Binder design notebook: a minibinder against 6,7-dimethyl-8-ribityllumazine synthase

The target is 6,7-dimethyl-8-ribityllumazine synthase from Legionellales, and the binder is an 85-residue minibinder.

Target sequence: MSNQNSVLVISSAYYATLAKKHLQQCEQFLQHSGLTYDIEHVKAGAYELPAVLLQFEKHRPYRGYLLLGLVLEGSTDHYQFIWQHLKECFIQFTLQGKFFGNAIVTASTHALLTERVEQGHRAKEAVEALNYLLNLNAKIKL

Starting binder sequence: SSEYIEAYKEIFKEAEDVDDFFEKADERLTELGRKILRGDLSEEEREELLKEEEESAEAYAKLFDAYYRNNQNLSLEELKEILLN

The two are predicted to dock like this:
């Protein structure tokens, strides 16, 4: 019998003050949904989140994952590089049958990023989607 | 345009280590965002703060990415040099 929690929250520390707020909101929604979780704090940006997920999948897999990141959209190649990498990883995770919630918030300015984090819409939607997938998986296996 | 550089120079002087530097820099970015979101700014004031925030956030990203790419093995002085060059 496993003593492991169902969800691993993988939380990027990029924009640390906003990241703490975003994490608090995700925790509130996880608790409301009745999902048990552990937190892995990542001292890196959103680009590294899929690699952390895969390390856990290889060595200590969870039922599901919640990916928290904050990304500024800019005119720079840096933003486009990060986002294209994430999109490809998410497609591969879906095709491999992995259950994850996308709690990555993007915005064109830091002010808008702050507003979106404080609204909590991405956190709510990501947790609800992950909860749905985990419940559906459990139902089908019965 | 140079306001963000002077602000970061002051944070470099105050920071105890690199983690403390990024904490202080992020606190400043968050406060700028909150000022912009209030509703008591003229259009000109808002535009000036948005420009400062954008420049500050780009500098933050540059320094954070440099730090990570060196396996978190850069000193405060090395990060300061990256900001100024």

Every structure and every effect described here comes out of a prediction model; nobody has measured binding for any of these designs.

1. Round 1 makes two changes to the starting design, L29S/F64Q. L29 sits on the binder's helix 2 and F64 on its helix 3. The model does not settle on a placement for this design against the target, so what either residue touches is unknown. As a result of L29S/F64Q, predicted affinity toward the target is lost, and the starting design remains the current lead. The variant has no trustworthy placement either. Both changes replace an apolar side chain with a polar one, which may cost the binder greasy surface, but the pair cannot be separated here.

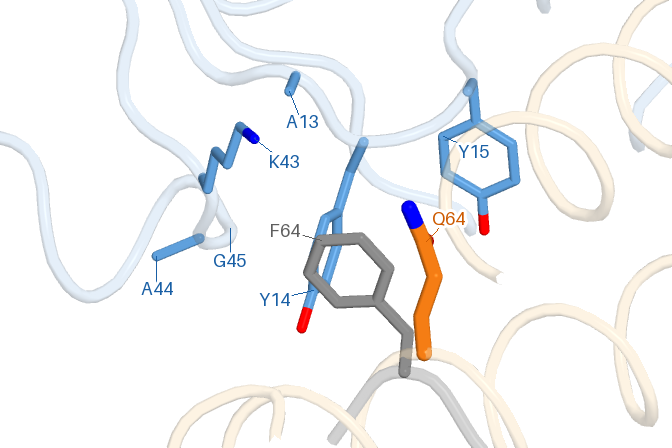
Close-up of F64Q, with the old side chain in gray, the new one in orange and target residues A13, Y14, Y15, K43, A44 and G45 in blue. These views use one predicted model apiece and draw its polar contacts as dashes; the discussion ignores those that don't recur across predictions.

2. Round 2 makes one change, E53M, on helix 3 of the binder. With no reliable placement for the current lead, the partners of E53 cannot be named. Per the run, E53M appears to compromise predicted binding, and the lead stays as it was. No contacts can be read for M53. Methionine is similar in length to glutamate but carries no charge, so the loss may reflect a need for the acid.

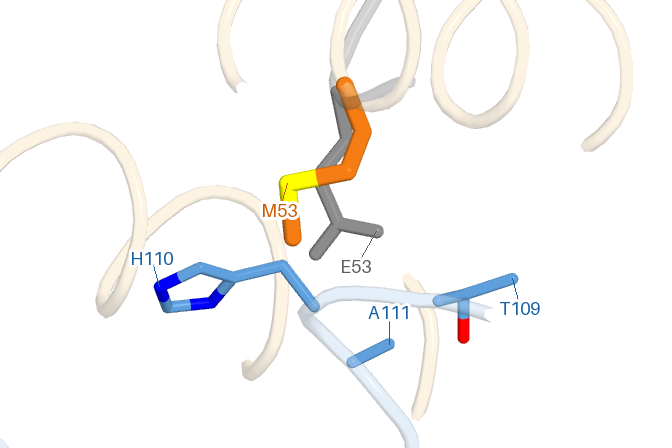
Close-up of E53M, with target residues T109, H110 and A111.

3. Round 3 makes the change D26Q, on helix 2 of the binder. What D26 touches is again unresolved. Once D26Q is made, the binder is predicted to grip the target more loosely than the current lead does, so the change is dropped. The new residue's contacts are equally unclear. Glutamine is longer than aspartate, and one possible reading is that position 26 has little room for the extra length.

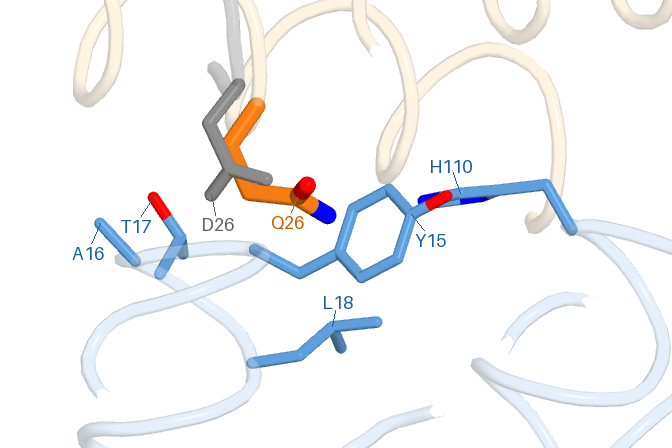
Close-up of D26Q, with target residues Y15, A16, T17, L18 and H110.

4. Round 4 pairs two changes on helix 2, D26L/I36V. Neither D26 nor I36 has a contact that can be named in the current lead. As a result of D26L/I36V, predicted affinity toward the target is lost, and the lead is unchanged. The variant's placement is no clearer. Leucine is bulkier than aspartate and cannot hydrogen-bond through its side chain, which may hurt at 26. Valine is only slightly smaller than isoleucine, but its share of the result cannot be isolated.

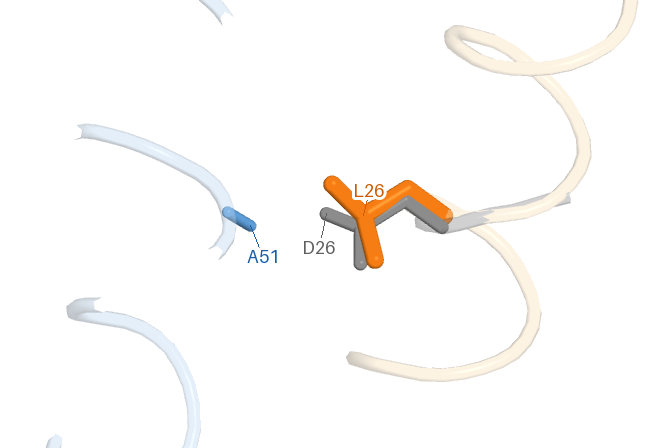
Close-up of D26L, with the old binder laid onto the new pose and target residue A51 drawn.

5. Round 5 returns to helix 3 with E53Q. The contacts of E53 are still unknown. Per the run, E53Q appears to compromise predicted binding, and the current lead stands. Nothing can be read about what Q53 touches. Glutamine keeps nearly the size and shape of glutamate and gives up the negative charge, so this swap points to the charge more directly than E53M does, though only as an inference.

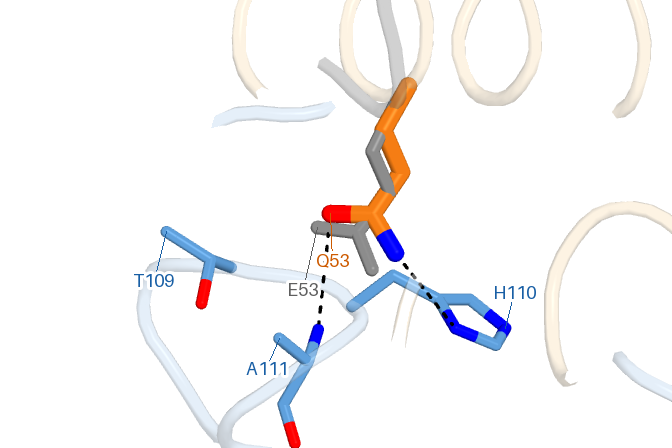
Close-up of E53Q, with target residues T109, H110 and A111.

6. Round 6 tries E53A at the same place on helix 3, again without a known partner for the glutamate. Once E53A is made, the binder is predicted to grip the target more loosely than the current lead does, and the change is not kept. The model still offers no dependable contacts. Alanine removes both the charge and most of the side chain, so the result fits the idea that the acid at 53 is useful.

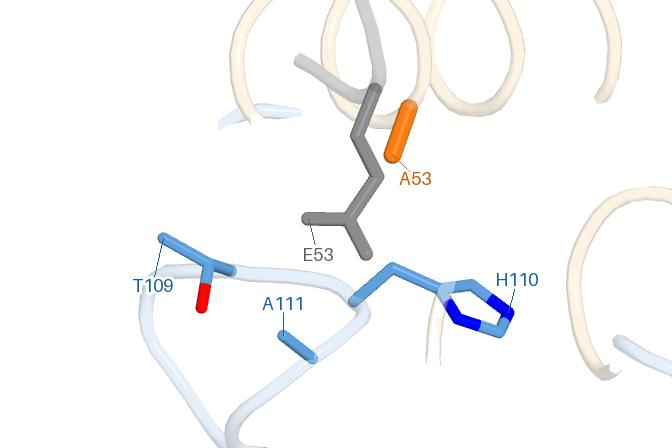
Close-up of E53A, with target residues T109, H110 and A111.

7. Round 7 makes the change L29K on helix 2. The surroundings of L29 remain unresolved in the current lead. As a result of L29K, predicted affinity toward the target is lost, and the lead does not move. K29 has no readable contacts. Lysine puts a positive charge where an apolar side chain was, and a greasy setting at 29 would explain the loss.

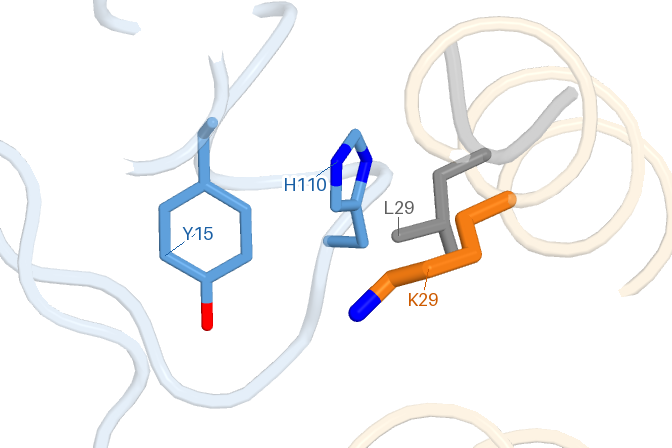
Close-up of L29K, with target residues Y15 and H110.

8. Round 8 makes the change A61E on helix 3. Like the others, A61 has no partner that can be named in the current lead. Per the run, A61E appears to boost predicted binding, and the design carrying it becomes the current lead. The model now shows E61 packed against the target's Y14 and Y15, with a hydrogen bond to Y15. Alanine is short and its side chain cannot hydrogen-bond; the longer, polar glutamate probably gives this tyrosine pair something to hold.

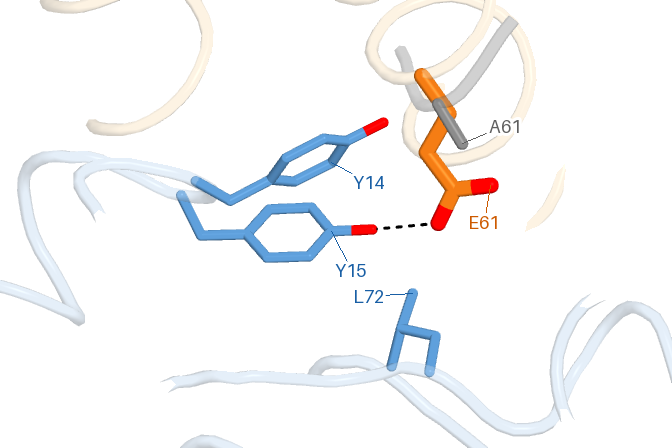
Close-up of A61E, with target residues Y14, Y15 and L72.

9. Round 9 makes two changes on helix 3, E53D/Y68F. In the current lead, E53 packs on the target's H110 and A111 and hydrogen-bonds to the backbone of both, while Y68 lies against K43. Once E53D/Y68F is made, the binder is predicted to grip the target more loosely than the current lead does, so neither change is kept. D53 still bonds to H110 and to the backbone of A111, but it no longer packs on A111. F68 keeps its contact with K43. Elsewhere, the binder's E23 loses a salt bridge with K20, E27 loses its packing on T17, and D26 trades a bond to the backbone of L18 for one to T17. Aspartate's shorter reach may be part of the cause, though Y68F is not ruled out.

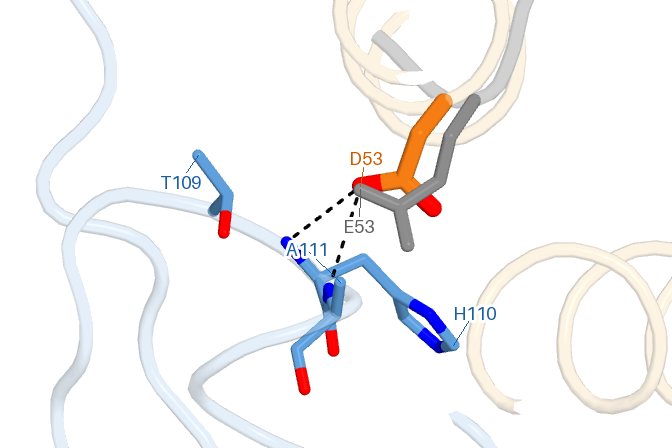
Close-up of E53D, with target residues T109, H110 and A111.

10. Round 10 makes the change Q72F, in a loop of the binder. Q72 has no lasting contact with the target. As a result of Q72F, predicted affinity toward the target is lost, and the lead stays put. F72 finds no lasting contact either, so the contacts do not explain the drop.

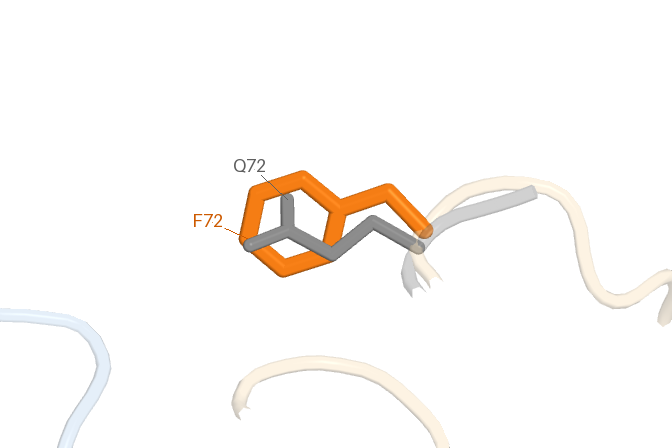
Close-up of Q72F, with no target residue close enough to be drawn.

11. Round 11 makes the change Y60M on helix 3. Y60 packs on the target's Y14 and Y15 and hydrogen-bonds to the backbone of Y15. Per the run, Y60M appears to compromise predicted binding, and the current lead is retained. M60 keeps only the packing on Y15, while D26 gains a hydrogen bond to T17. Methionine has neither an aromatic ring nor a hydroxyl, which likely accounts for the thinner contact.

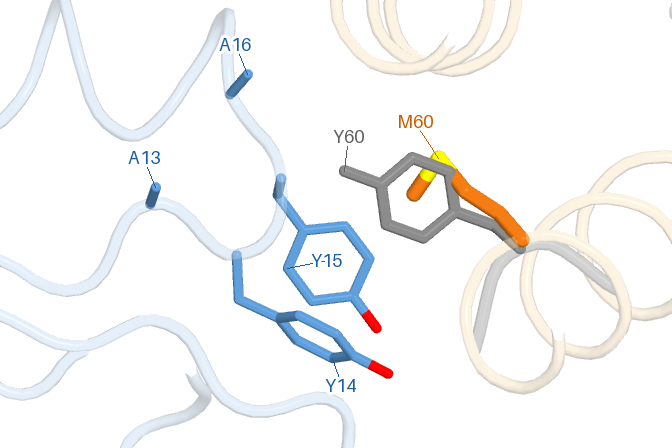
Close-up of Y60M, with target residues A13, Y14, Y15 and A16.

12. Round 12 combines L37W on helix 2 with Y60N on helix 3. L37 packs on the target's A111 and E115; Y60 packs on Y14 and Y15 and bonds to the backbone of Y15. Once L37W/Y60N is made, the binder is predicted to grip the target far more loosely than the current lead does, and both changes are discarded. The model no longer finds a placement it trusts. Tryptophan may be too large for its site and asparagine lacks the tyrosine's ring, but the two effects cannot be told apart.

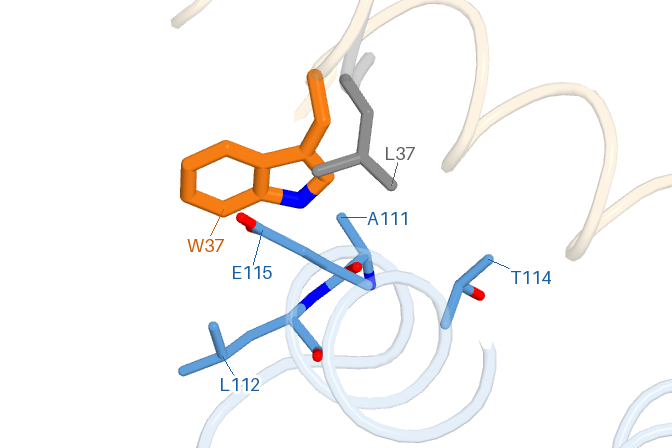
Close-up of L37W, with target residues A111, L112, T114 and E115.

13. Round 13 makes two changes on helix 2, D26H/L37Q. D26 packs on the target's Y15 and T17 and hydrogen-bonds to the backbone of T17 and L18; L37 packs on A111 and E115. As a result of D26H/L37Q, much of the predicted affinity toward the target is lost, and the lead is kept. The placement becomes unreliable, so no new contacts can be read. Histidine is bulkier than aspartate and glutamine is more polar than leucine; either mismatch, or both, could be responsible.

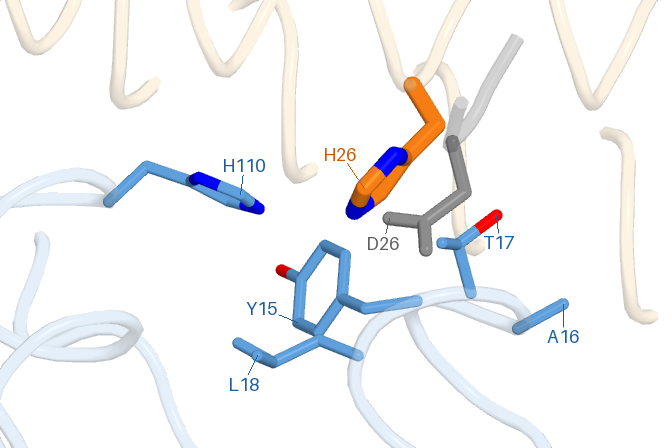
Close-up of D26H, with target residues Y15, A16, T17, L18 and H110.

14. Round 14 changes the same two helix 2 positions, this time as D26S/L37I. The old residues have the contacts just described: D26 with Y15, T17 and the backbone of T17 and L18, and L37 with A111 and E115. Per the run, D26S/L37I appears to boost predicted binding by a large margin, and the design with both changes becomes the current lead. S26 packs on A16 and hydrogen-bonds to the backbone of A16 and T17, while I37 keeps the packing on A111 and E115. The backbones of E27 and L29 now bond to T17 and H110, and T30 packs on L18. In exchange, E27 stops packing on T17, E53 loses its bond to the backbone of H110, and Y60 loses its bond to the backbone of Y15. Serine's small, polar side chain may suit the start of this target helix, but the credit cannot be divided between the two changes.

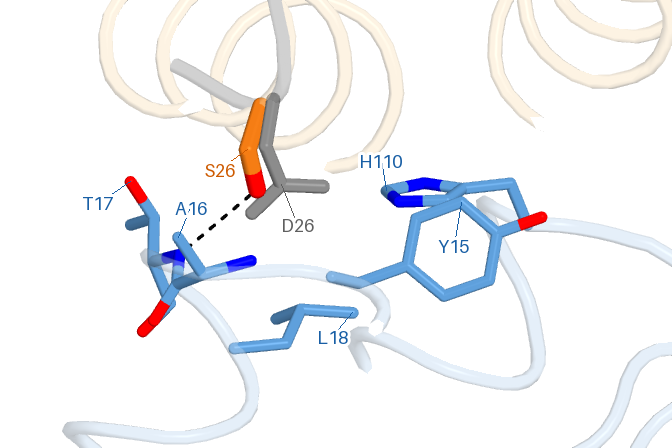
Close-up of D26S, with target residues Y15, A16, T17, L18 and H110.

15. Round 15 combines I37V on helix 2 with Q72F in the loop. I37 packs on the target's A111 and E115, and Q72 has no lasting contact. Once I37V/Q72F is made, the binder is predicted to grip the target more loosely than the current lead does, so the lead holds. V37 keeps A111 but loses E115, and F72 still touches nothing steadily. Valine's smaller side chain may explain the lost contact, though Q72F also scored as a loss by itself.

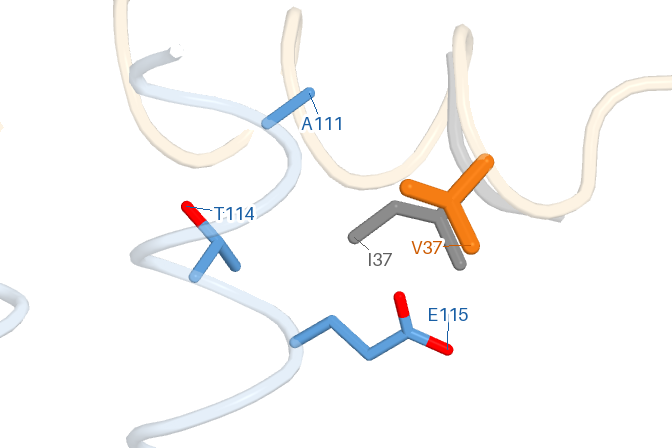
Close-up of I37V, with target residues A111, T114 and E115.

16. Round 16 makes two changes on helix 3, E53D/D65N. E53 packs on the target's H110 and A111 and hydrogen-bonds to H110 and to the backbone of A111; D65 bonds to Y14. As a result of E53D/D65N, predicted affinity toward the target is lost, and both changes are set aside. Both new residues keep the listed contacts of the old ones. The losses are elsewhere: L29's backbone bond to H110, T30's packing on L18 and F64's packing on A13. The shorter acid at 53 may shift the helix slightly, but the contacts do not settle the cause.

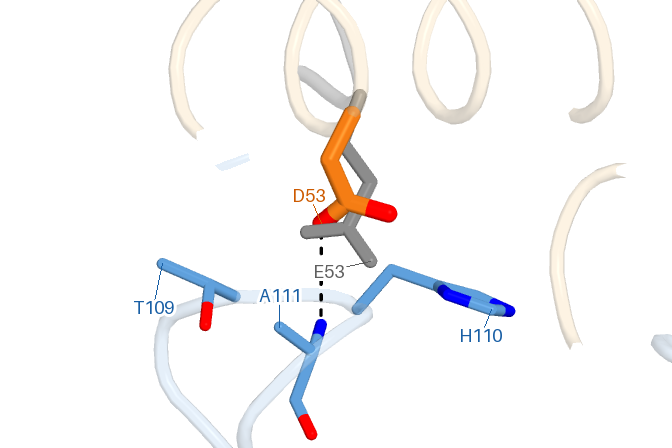
Close-up of E53D, with target residues T109, H110 and A111.

17. Round 17 combines I36V on helix 2 with F64M on helix 3. I36 packs on the target's A111, and F64 covers A13, Y14, K43 and A44. Per the run, I36V/F64M appears to compromise predicted binding, and the current lead remains. V36 keeps A111, but M64 holds only Y14. Salt bridges from the binder's D19 to K43 and R69 to E48 disappear, while A57 gains packing on H110 and Y68 on Y14 and A44. The loss of phenylalanine's broad ring is the likelier cause, since I36V leaves its own contact intact.

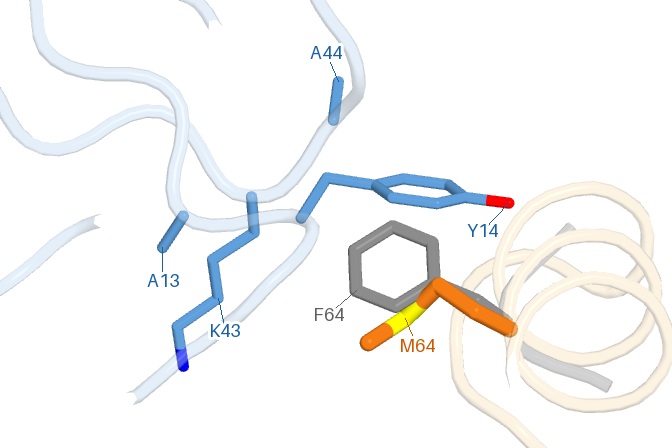
Close-up of F64M, with target residues A13, Y14, K43 and A44.

18. Round 18 combines L29R on helix 2 with Y68E on helix 3. L29 packs on the target's Y15 and H110, and its backbone hydrogen-bonds to H110; Y68 packs on K43. Once L29R/Y68E is made, the binder is predicted to grip the target far more loosely than the current lead does, and the lead is unchanged. No trustworthy placement survives. A charged arginine is a poor match for leucine's apolar packing, which may contribute, but the role of Y68E stays open.

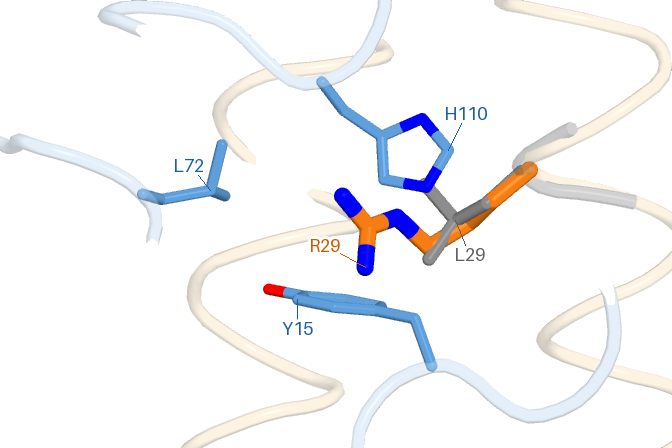
Close-up of L29R, with the variant laid onto the earlier design's pose and target residues Y15, L72 and H110 drawn.

19. Round 19 makes two changes on helix 3, Y60I/F64K. Y60 packs on the target's Y14 and Y15 and hydrogen-bonds to the backbone of Y14; F64 covers A13, Y14, K43 and A44. As a result of Y60I/F64K, much of the predicted affinity toward the target is lost, and the lead is kept. I60 touches only Y15 and K64 only Y14. D19 loses its salt bridge with K43, L29 its backbone bond to H110, and I37 its packing on E115. New contacts from E53 to the backbone of H110, and from D65 and Y68 to Y14, do not make up for this. Losing two aromatic rings at once is a plausible reason.

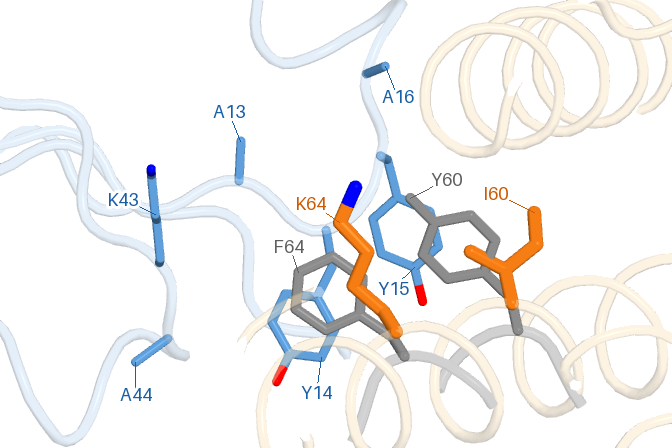
Close-up of F64K and Y60I, with target residues A13, Y14, Y15, A16, K43 and A44.

The best design overall is the lead set in round 14, which differs from the start by D26S/L37I/A61E. It is predicted to bind far better than the starting design, and the model places it with confidence.

Final binder sequence: SSEYIEAYKEIFKEAEDVDDFFEKASERLTELGRKIIRGDLSEEEREELLKEEEESAEAYEKLFDAYYRNNQNLSLEELKEILLN

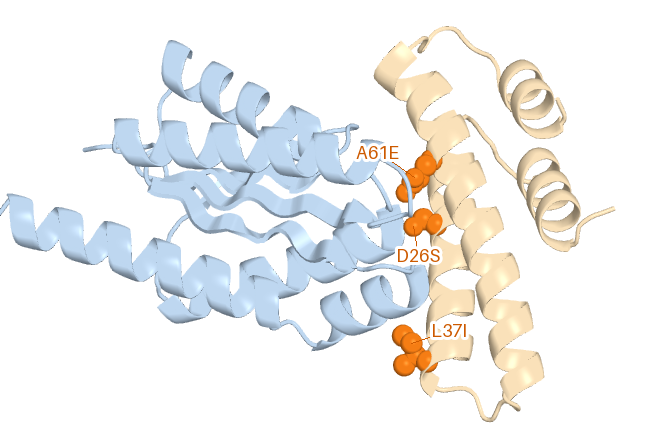
The whole final complex, with the target in pale blue, the binder in pale orange and the side chains that differ from the start as orange spheres.

What this target wants from a binder, as far as the predictions go, is two helices that divide the work. Helix 3 covers the loop around Y14 and Y15. There the predictions favor aromatic side chains at 60 and 64: every replacement tried at either position comes with a loss, although only Y60M is tested alone. They also favor a glutamate at 61, beside the two tyrosines. At 53, near H110 and A111, they favor glutamate itself. Removing its charge is predicted to hurt each time, and the shorter aspartate also falls behind, though only in company with other changes.

On helix 2, position 29 favors an apolar side chain against Y15 and H110; serine, lysine and arginine all accompany losses. Position 37 favors a mid-sized apolar side chain against A111 and E115, with isoleucine in the best design and tryptophan, glutamine and valine all in weaker ones. At 26, by A16 and T17, a small polar serine looks best, and the larger glutamine, leucine and histidine are better avoided. The evidence for serine and isoleucine comes from one joint change, so their separate worth is unknown.

The best design also shows salt bridges from D19 to K43, from R34 and R38 to E118, and from R69 to E48. None of these binder residues is varied, so keeping them is a cautious choice rather than a tested rule. The loop residue Q72 is a reminder of the limits: changing it to phenylalanine is predicted to hurt, and no contact shows why.